# Mutating a minibinder against an archaeal zinc ribbon protein

The target is the ChsH2 rubredoxin-like zinc ribbon domain-containing protein from Candidatus Lokiarchaeota archaeon.

Target sequence: MTFIEKQTDPTAPTHWRGNMQADYFYSNGVAGDKLFKYIKNNDGFLATPCKKCNKVLFPPRMYCENCFEEIPEDQWIQVPATGTVRLFTIATINAHGEKMKEPKIMALINIDETDGALLGVINAKEWEKDYTDLKVKAIFKSKEEREGTLKDILYWNIIS

Starting binder sequence: QKFHFEEEAIFFEIFLQQLRGNPENEKFINQQLSQLRRGRYSPEFIMKFLSAMIEYVEDEEIVEQIIDMMEEVKKNQ

Predicted structure:
């Protein structure tokens, strides 16, 4: 999965989804580049705690948008690549509208020790199971294969 | 805010693709409704899902469930 470069309108997925294949390429800014460099070399994530609102931002951000406070690099924290399934769906249709050979369990995963979330594929084949609230851990590519993107995460394993 | 990562919006688009591609799959639809009933999401996010689902779902009993849930979300906010 990749970041989507977007305007701030959360209700316009159909607008920027029109030519989505071309529009899914993003510029990541300085904070995103640091996260991806970290992922390339580590089985973990970075997050940025805002001292004013006490939110732990994920993905990491150099600036808290709610408090208008700069978050200096020395305040960035490392967090484990683990989380809890907030929401999931069983995907049988790919982004091109074609039926997939095998379903995928797509999950919105709350990242532990942060107030943020990440999309991931659950490594399971029980299509009728309720995956909500399960604890999961990201499984990464070997370090030699990593490109410094979210595609360095292969899938998420259930750990409880 | 120039470059924002919105996992919820991407998840919603994935869900919509599945809904459009799996017409009349009651099990899939009921599974999503069950998850939304847990209230772990913002009311705005839940309403966005329900509003989209009601446009594609044809089963009257499921449509009534969706309407009931929309009213419940509205009442609790």
């Amino acid at each position: 999965m990749t970041f989507i470069e977007k305007q701030t309108d959360p209700t316009a997925p159909t607008h920027w989804r029109g030519n989505m294949q071309a529009d899914y390429f993003y510029s990541n800014g300085v904070a995103g580049d640091k996260l991806f460099k970290y992922i390339k070399n580590n089985d973990g994530f970075l997050a940025t705690p805002c001292k004013k609102c006490n939110k732990v931002l994920f993905p990491p951000r150099m600036y808290c948008e709610n408090c208008f406070e700069e978050i200096p690099e020395d305040q960035w924290i490392q967090v484990p690549a683990t989380g809890t399934v907030r929401l999931f769906t069983i995907a049988t249709i790919n982004a091109h509208g074609e039926k997939m050979k095998e379903p995928k369990i797509m999950a919105l995963i709350n990242i532990d020790e942060t107030d943020g979330a990440l999309l991931g594929v659950i490594n399971a084949k029980e299509w009728e199971k309720d995956y909500t609230d399960l604890k999961v851990k990201a499984i990464f590519k070997s370090k030699e294969e990593r490109e410094g993107t979210l595609k360095d995460i292969l899938y998420w394993n259930i750990i409880s | 805010q120039k470059f924002h990562f919105e996992e919820e919006a991407i998840f919603f688009e994935i869900f919509l693709q599945q809904l459009r591609g799996n017409p009349e799959n009651e099990k899939f639809i009921n599974q999503q409704l069950s998850q939304l009933r847990r209230g772990r999401y913002s009311p705005e996010f839940i309403m966005k899902f329900l509003s989209a689902m009601i446009e594609y779902v044809e089963d009257e009993e499921i449509v009534e469930q969706i309407i009931d849930m929309m009213e419940e979300v509205k009442k609790n906010q």

All structures and binding outcomes here are predictions from modeled complexes, not measurements.

## Mutant 1

Problem: Does the binder mutation G39->T reduce affinity for the target?

Solution: No, predicted affinity increases, and this mutant becomes the running best. Neither residue makes a steady target contact from this loop after helix 2. Elsewhere, binder R38 gains a salt bridge to target D133, binder Q17 moves from target A95 to I93, and binder Q32 loses a hydrogen bond. Threonine is less flexible than glycine and may steady the loop.

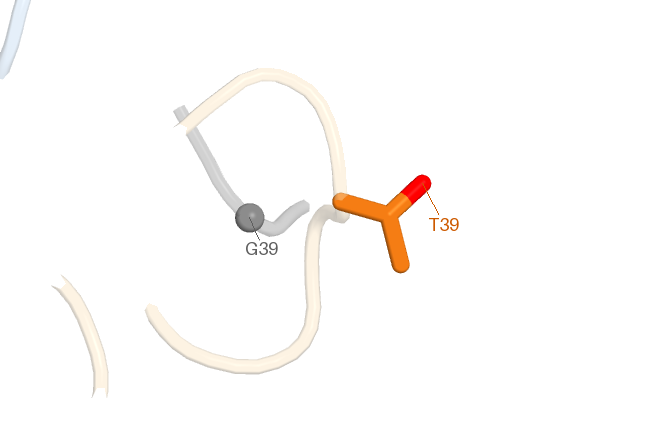
G39->T, with the old residue gray and the new one orange; target residues, blue in these close-ups, are too distant to appear here. Dashes in these pictures mark polar contacts in a single prediction; only those that persist from model to model count as bonds in the text.

## Mutant 2

Problem: Does Q31->E loosen the binder's hold on the target?

Solution: Yes, the predicted hold is much weaker, with no reliable pose, so the mutation is dropped. In helix 2, Q31 packs against target F88 and hydrogen-bonds to the backbone of target W127. Glutamate cannot donate a hydrogen bond as the amide can, and its charge may be repelled by target E128.

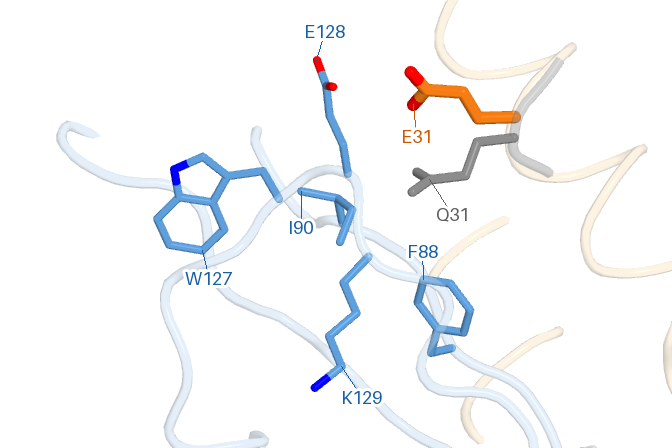
Q31->E, overlaid on the earlier pose, near target F88, W127 and E128.

## Mutant 3

Problem: Is binding preserved, improved or reduced following E7->A/I10->Q/Q32->M?

Solution: Improved, by prediction, and all three mutations carry forward. In helix 1, A7 rests on target A117, replacing the glutamate's contact with L118 and hydrogen bond to the L119 backbone. Q10 keeps target L119 but leaves W16 and M20. In helix 2, M32 grazes target F88, whereas Q32 lies against T89.

The binder shifts, and its E8 exchanges a salt bridge to target R86 for packing on L108. Removing a charge beside the target's nonpolar strand residues may help, but no mutation is tested alone.

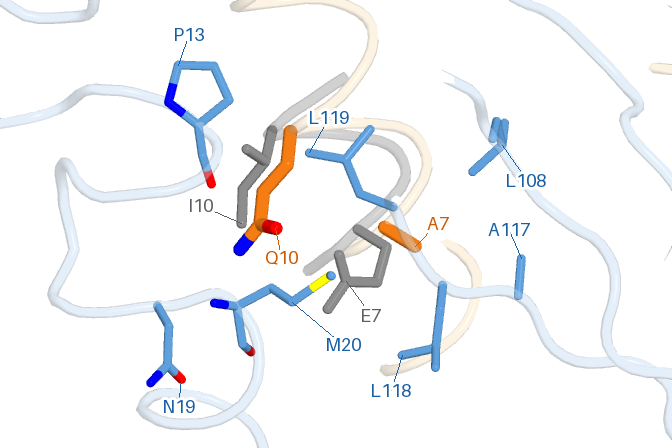
I10->Q and E7->A near target M20, A117, L118 and L119.

## Mutant 4

Problem: Does the F5->Q mutant gain or lose affinity?

Solution: Neither; predicted affinity is about unchanged, and F5 stays. Neither side chain touches the target steadily from this spot in helix 1, which probably explains why a polar amide can replace the ring.

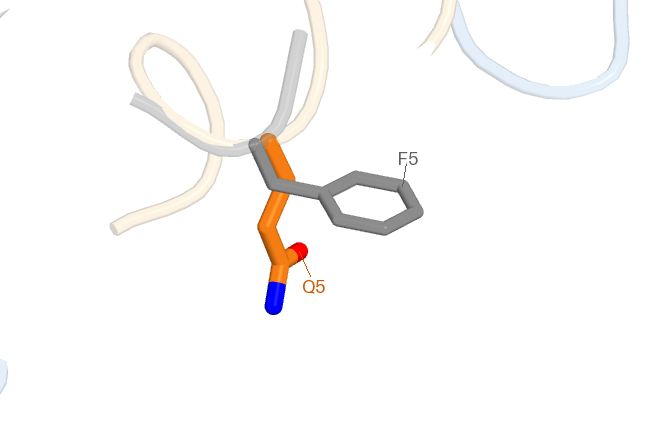
F5->Q, with no target residue near enough to draw.

## Mutant 5

Problem: Does E6->F/E8->Q/N22->R bind better than, worse than or the same as the running best?

Solution: Far worse in the prediction, so it is set aside. The binder adopts a different pose. In helix 1, F6 gives up the glutamate's salt bridge to target R17 and lies among hydrophobic target residues including F36, F58 and L150. Q8 leaves target L108 for L150 and K151. The loop residue R22 loses the asparagine's hydrogen bond to target T92. The new ring may draw the binder into a poorer arrangement, though any of the three could be responsible.

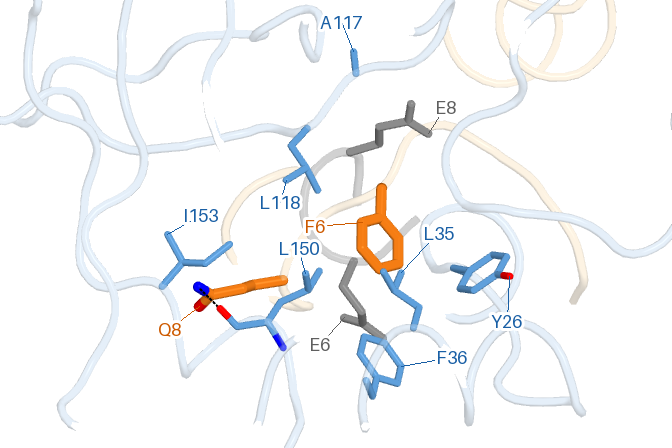
E6->F and E8->Q, with the old binder overlaid on the new pose, near target Y26, F36 and L150.

## Mutant 6

Problem: Does Q17->N reduce affinity for the target?

Solution: No, predicted affinity seems steady, and the running best stands. In helix 1, Q17 lies against target F3. With a shift in pose, the shorter N17 instead hydrogen-bonds to the backbone of target I93 and N94. Such bonds on a loop may only replace bonds to water.

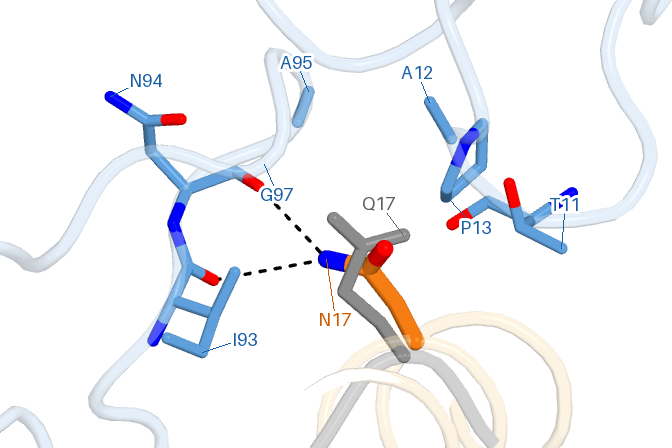
Q17->N near target I93, N94 and A95.

## Mutant 7

Problem: Does I14->A weaken the binder's grip?

Solution: No, the modeled grip is much the same, and I14 is retained. This helix 1 residue touches target M106 and L119. Alanine keeps only M106 as the pose adjusts, suggesting that the extra bulk contributes little.

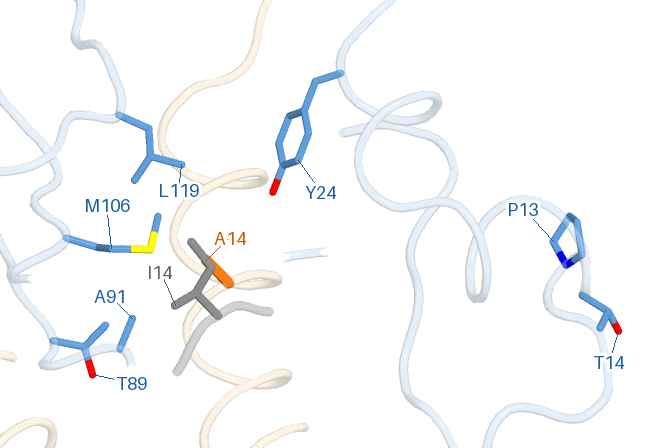
I14->A near target M106 and L119.

## Mutant 8

Problem: Is binding preserved, improved or reduced following Q17->N/Y41->V?

Solution: Predicted binding is improved, making this the running best. N17 again trades target F3 for the backbone of I93 and N94. In the loop before helix 3, V41 keeps the tyrosine's contacts with target R86 and L87 but not L108. Binder L36 and T39 now reach target L87, and T39 hydrogen-bonds to the R86 backbone.

Because Q17->N alone is neutral, Y41->V likely drives the gain, by itself or together with N17. The smaller side chain may let the loop settle against the target's strand.

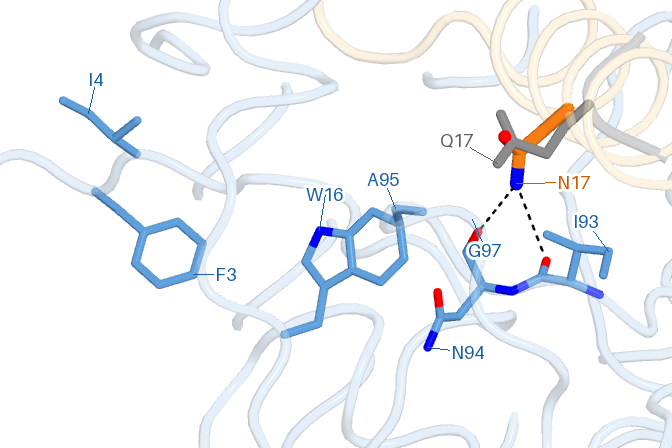
Q17->N near target F3, I93 and N94.

## Mutant 9

Problem: Does the F11->L mutant gain or lose affinity?

Solution: Neither; computed affinity is about level, so F11 remains. From helix 1, its ring covers target L87, F88, T89, A107, L108 and L119. Leucine reaches only L87, M106 and L119, but the binder shifts, bringing its F15 onto target T89 and its Q10 onto target L119. These neighbors may compensate for the smaller hydrophobic side chain.

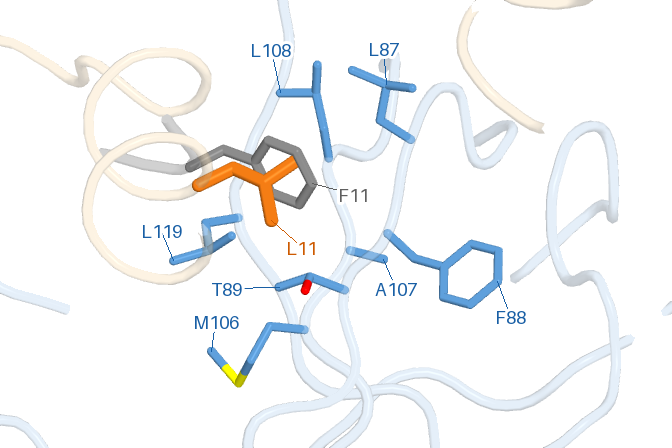
F11->L among target L87, T89, M106, L108 and L119.

## Mutant 10

Problem: Is Q1->M better, worse or the same for binding, compared with the running best?

Solution: It is predicted to be much worse and is discarded. At the binder's N-terminus, Q1 lies against target E65, while methionine finds no lasting partner. The pose moves, breaking the salt bridge from binder K27 to target E128 and the contact of binder V41 with target L87. A polar residue may suit E65 better, but one terminal contact hardly explains so large a loss.

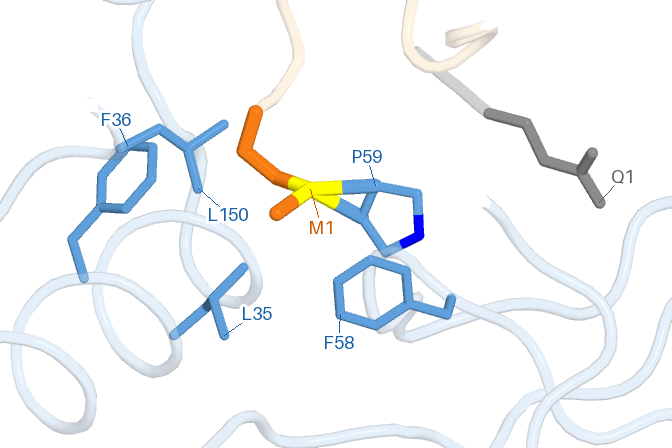
Q1->M, with the old binder overlaid on the new pose, near target F36, F58 and P59.

## Mutant 11

Problem: Does H4->F/F5->N reduce affinity for the target?

Solution: No, predicted affinity holds roughly steady, and neither mutation is kept. Early in helix 1, both H4 and F4 only brush target R61. In the running best's model, F5 now lies against target L35, F36, P59 and L150, while N5 just grazes F58, G116 and A117 in a shifted pose. The ring's contacts appear dispensable, consistent with mutant 4.

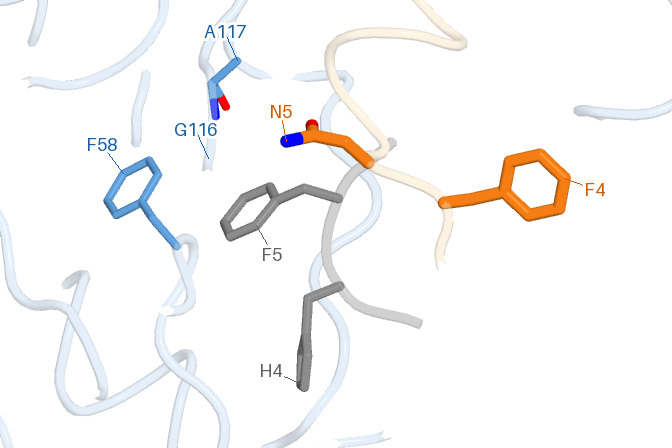
F5->N and H4->F, with the old binder overlaid on the new pose, near target F58, G116 and A117.

## Mutant 12

Problem: Does I14->L/F15->L loosen the binder's hold?

Solution: Yes, the predicted hold is greatly reduced, and the pair is dropped. L14 keeps target M106 but exchanges L119 for W16, and L15 presses on target T89, which F15 only skims. Helix 1 shifts, so binder A7 and E8 lose target L118 and L108, respectively. Since position 14 tolerates alanine, losing the F15 ring is a plausible cause, although leucine's shape at 14 could also interfere.

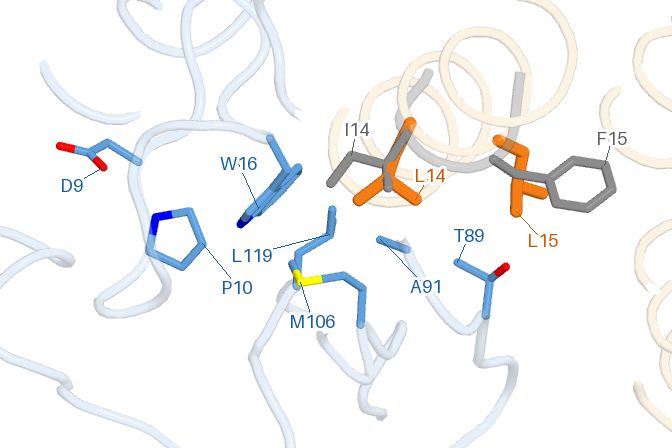
I14->L and F15->L near target W16, T89, M106 and L119.

## Mutant 13

Problem: Is binding preserved, improved or reduced following Q18->V/R38->I?

Solution: Sharply reduced in the prediction, with no dependable pose, so the running best is unchanged. In helix 1, Q18 packs against target A91 and I93 and hydrogen-bonds to the backbone of T92 and I93. In helix 2, R38 forms a salt bridge with target D130. Nonpolar side chains can supply neither the hydrogen bonds nor the charge, and either loss might be decisive.

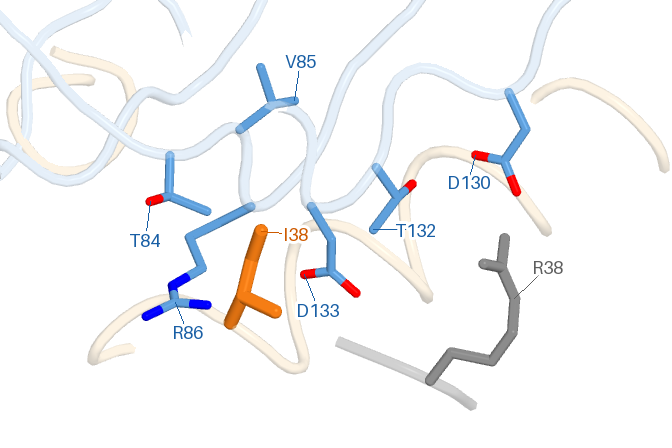
R38->I, overlaid on the earlier pose, near target D130, T132 and D133.

## Mutant 14

Problem: Does the I14->V/F15->H/Q35->F mutant gain or lose affinity?

Solution: It loses a great deal of predicted affinity, yields no trustworthy pose and is not kept. In the running best, I14 touches target M106 and L119, and F15 skims target T89. Q35, in helix 2, lies against target F88 and hydrogen-bonds to its backbone, which a phenyl ring cannot do. That loss may matter, but this is also a second poor mutant altering both 14 and 15.

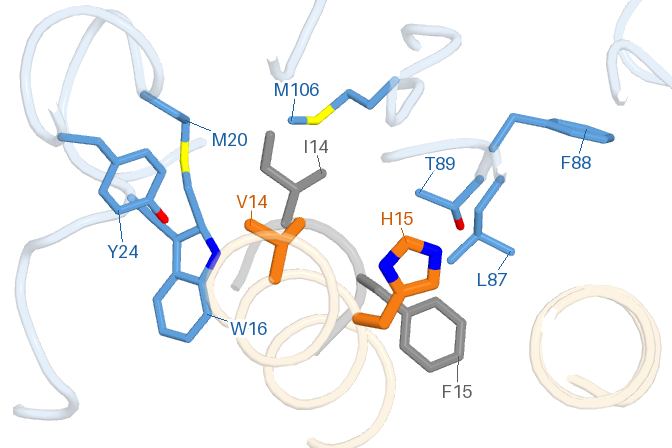
I14->V and F15->H near target F88, T89 and M106.

## Mutant 15

Problem: Does R38->K/F49->L bind better than, worse than or the same as the running best?

Solution: Better, as modeled, and it becomes the running best. K38 preserves the salt bridge to target D130 and adds packing on T132. In helix 3, L49 only brushes target L87, where F49 makes fuller contact. As the pose shifts, binder Q35 reaches target L87 and binder Q18 gains a hydrogen bond to target T92, while binder N17 loses its backbone bonds. Lysine's fit or the room freed by leucine could explain the gain.

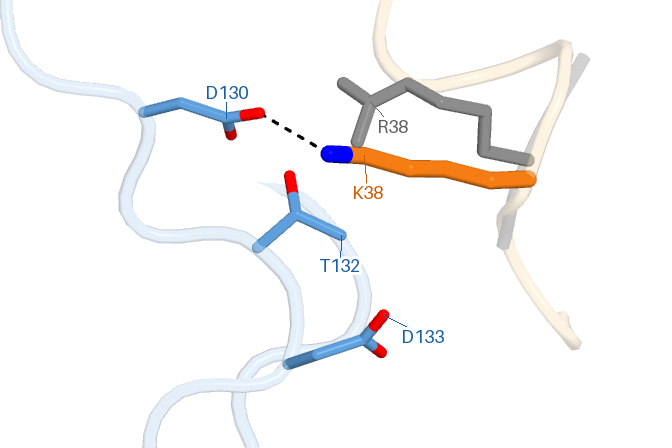
R38->K beside target D130, T132 and D133.

## Mutant 16

Problem: Does F5->Q/E8->A reduce affinity for the target?

Solution: Yes, predicted affinity falls steeply and no convincing pose emerges, so both mutations are dropped. F5 has no steady contact here, while E8 lies against target L108. Since F5->Q is neutral in an earlier background, suspicion falls on E8->A. Alanine may be too short to cover L108.

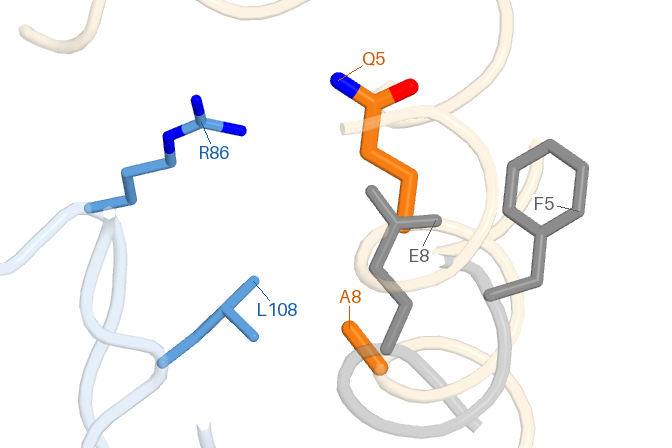
E8->A and F5->Q, overlaid on the earlier pose, near target R86 and L108.

## Mutant 17

Problem: Does F11->Y/K38->Y weaken the binder's hold?

Solution: Yes, the computed hold is far weaker, and the running best stands. Y11 keeps most of the phenylalanine's contacts and adds hydrogen bonds to the backbone of target F88 and T89. Y38 loses target D130 and T132, and nearby binder T39 and V41 both let go of target R86. The lost positive charge is a likely cause, echoing mutant 13, though a hydroxyl in the hydrophobic patch could also be costly.

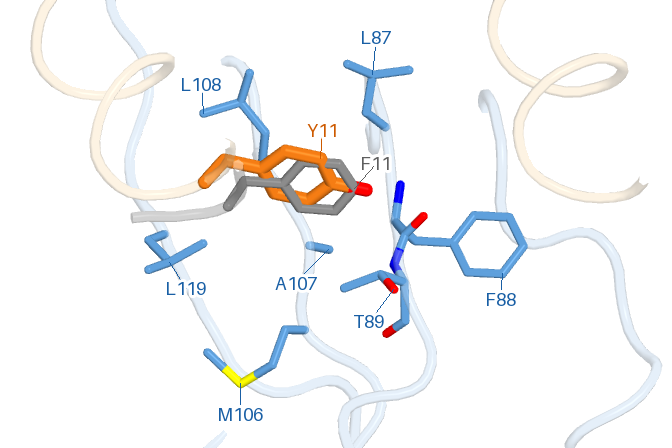
F11->Y among target L87, F88, T89, L108 and L119.

## What this target wants from a binder

The best design overall is mutant 15, which carries E7->A/I10->Q/Q17->N/Q32->M/R38->K/G39->T/Y41->V/F49->L. It has a confidently modeled interface and is predicted to bind far better than the starting binder.

Final binder sequence: QKFHFEAEAQFFEIFLNQLRGNPENEKFINQMLSQLRKTRVSPEFIMKLLSAMIEYVEDEEIVEQIIDMMEEVKKNQ

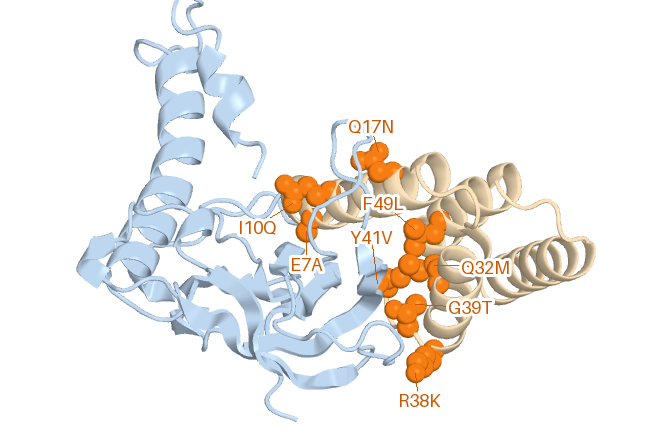
The final complex, with the target pale blue, the binder pale orange and the mutated side chains as orange spheres.

The predictions favor hydrophobic cover for the target's strands around L87, M106, L108 and L119. Binder position 11 is central and accepts phenylalanine or leucine. Binder L36, T39, V41 and F45 gather on target L87, with threonine preferred to glycine at 39 and valine apparently preferred to tyrosine at 41.

Around this patch, the models favor amides at binder Q18, N22, Q31 and Q35, facing the target's F88 strand and T92 loop. They also favor positive charges at binder 27 and 38, opposite target E128 and D130. Binder positions 4, 5 and 17 look tolerant, and 14 accepts alanine.

The clearest mutations to avoid are Q31->E and Q1->M, each predicted to be very costly alone. Replacing binder E6, E8, F15, Q18, N22 or Q35, or removing the charge at 38, also looks risky, though that evidence comes only from combined mutations.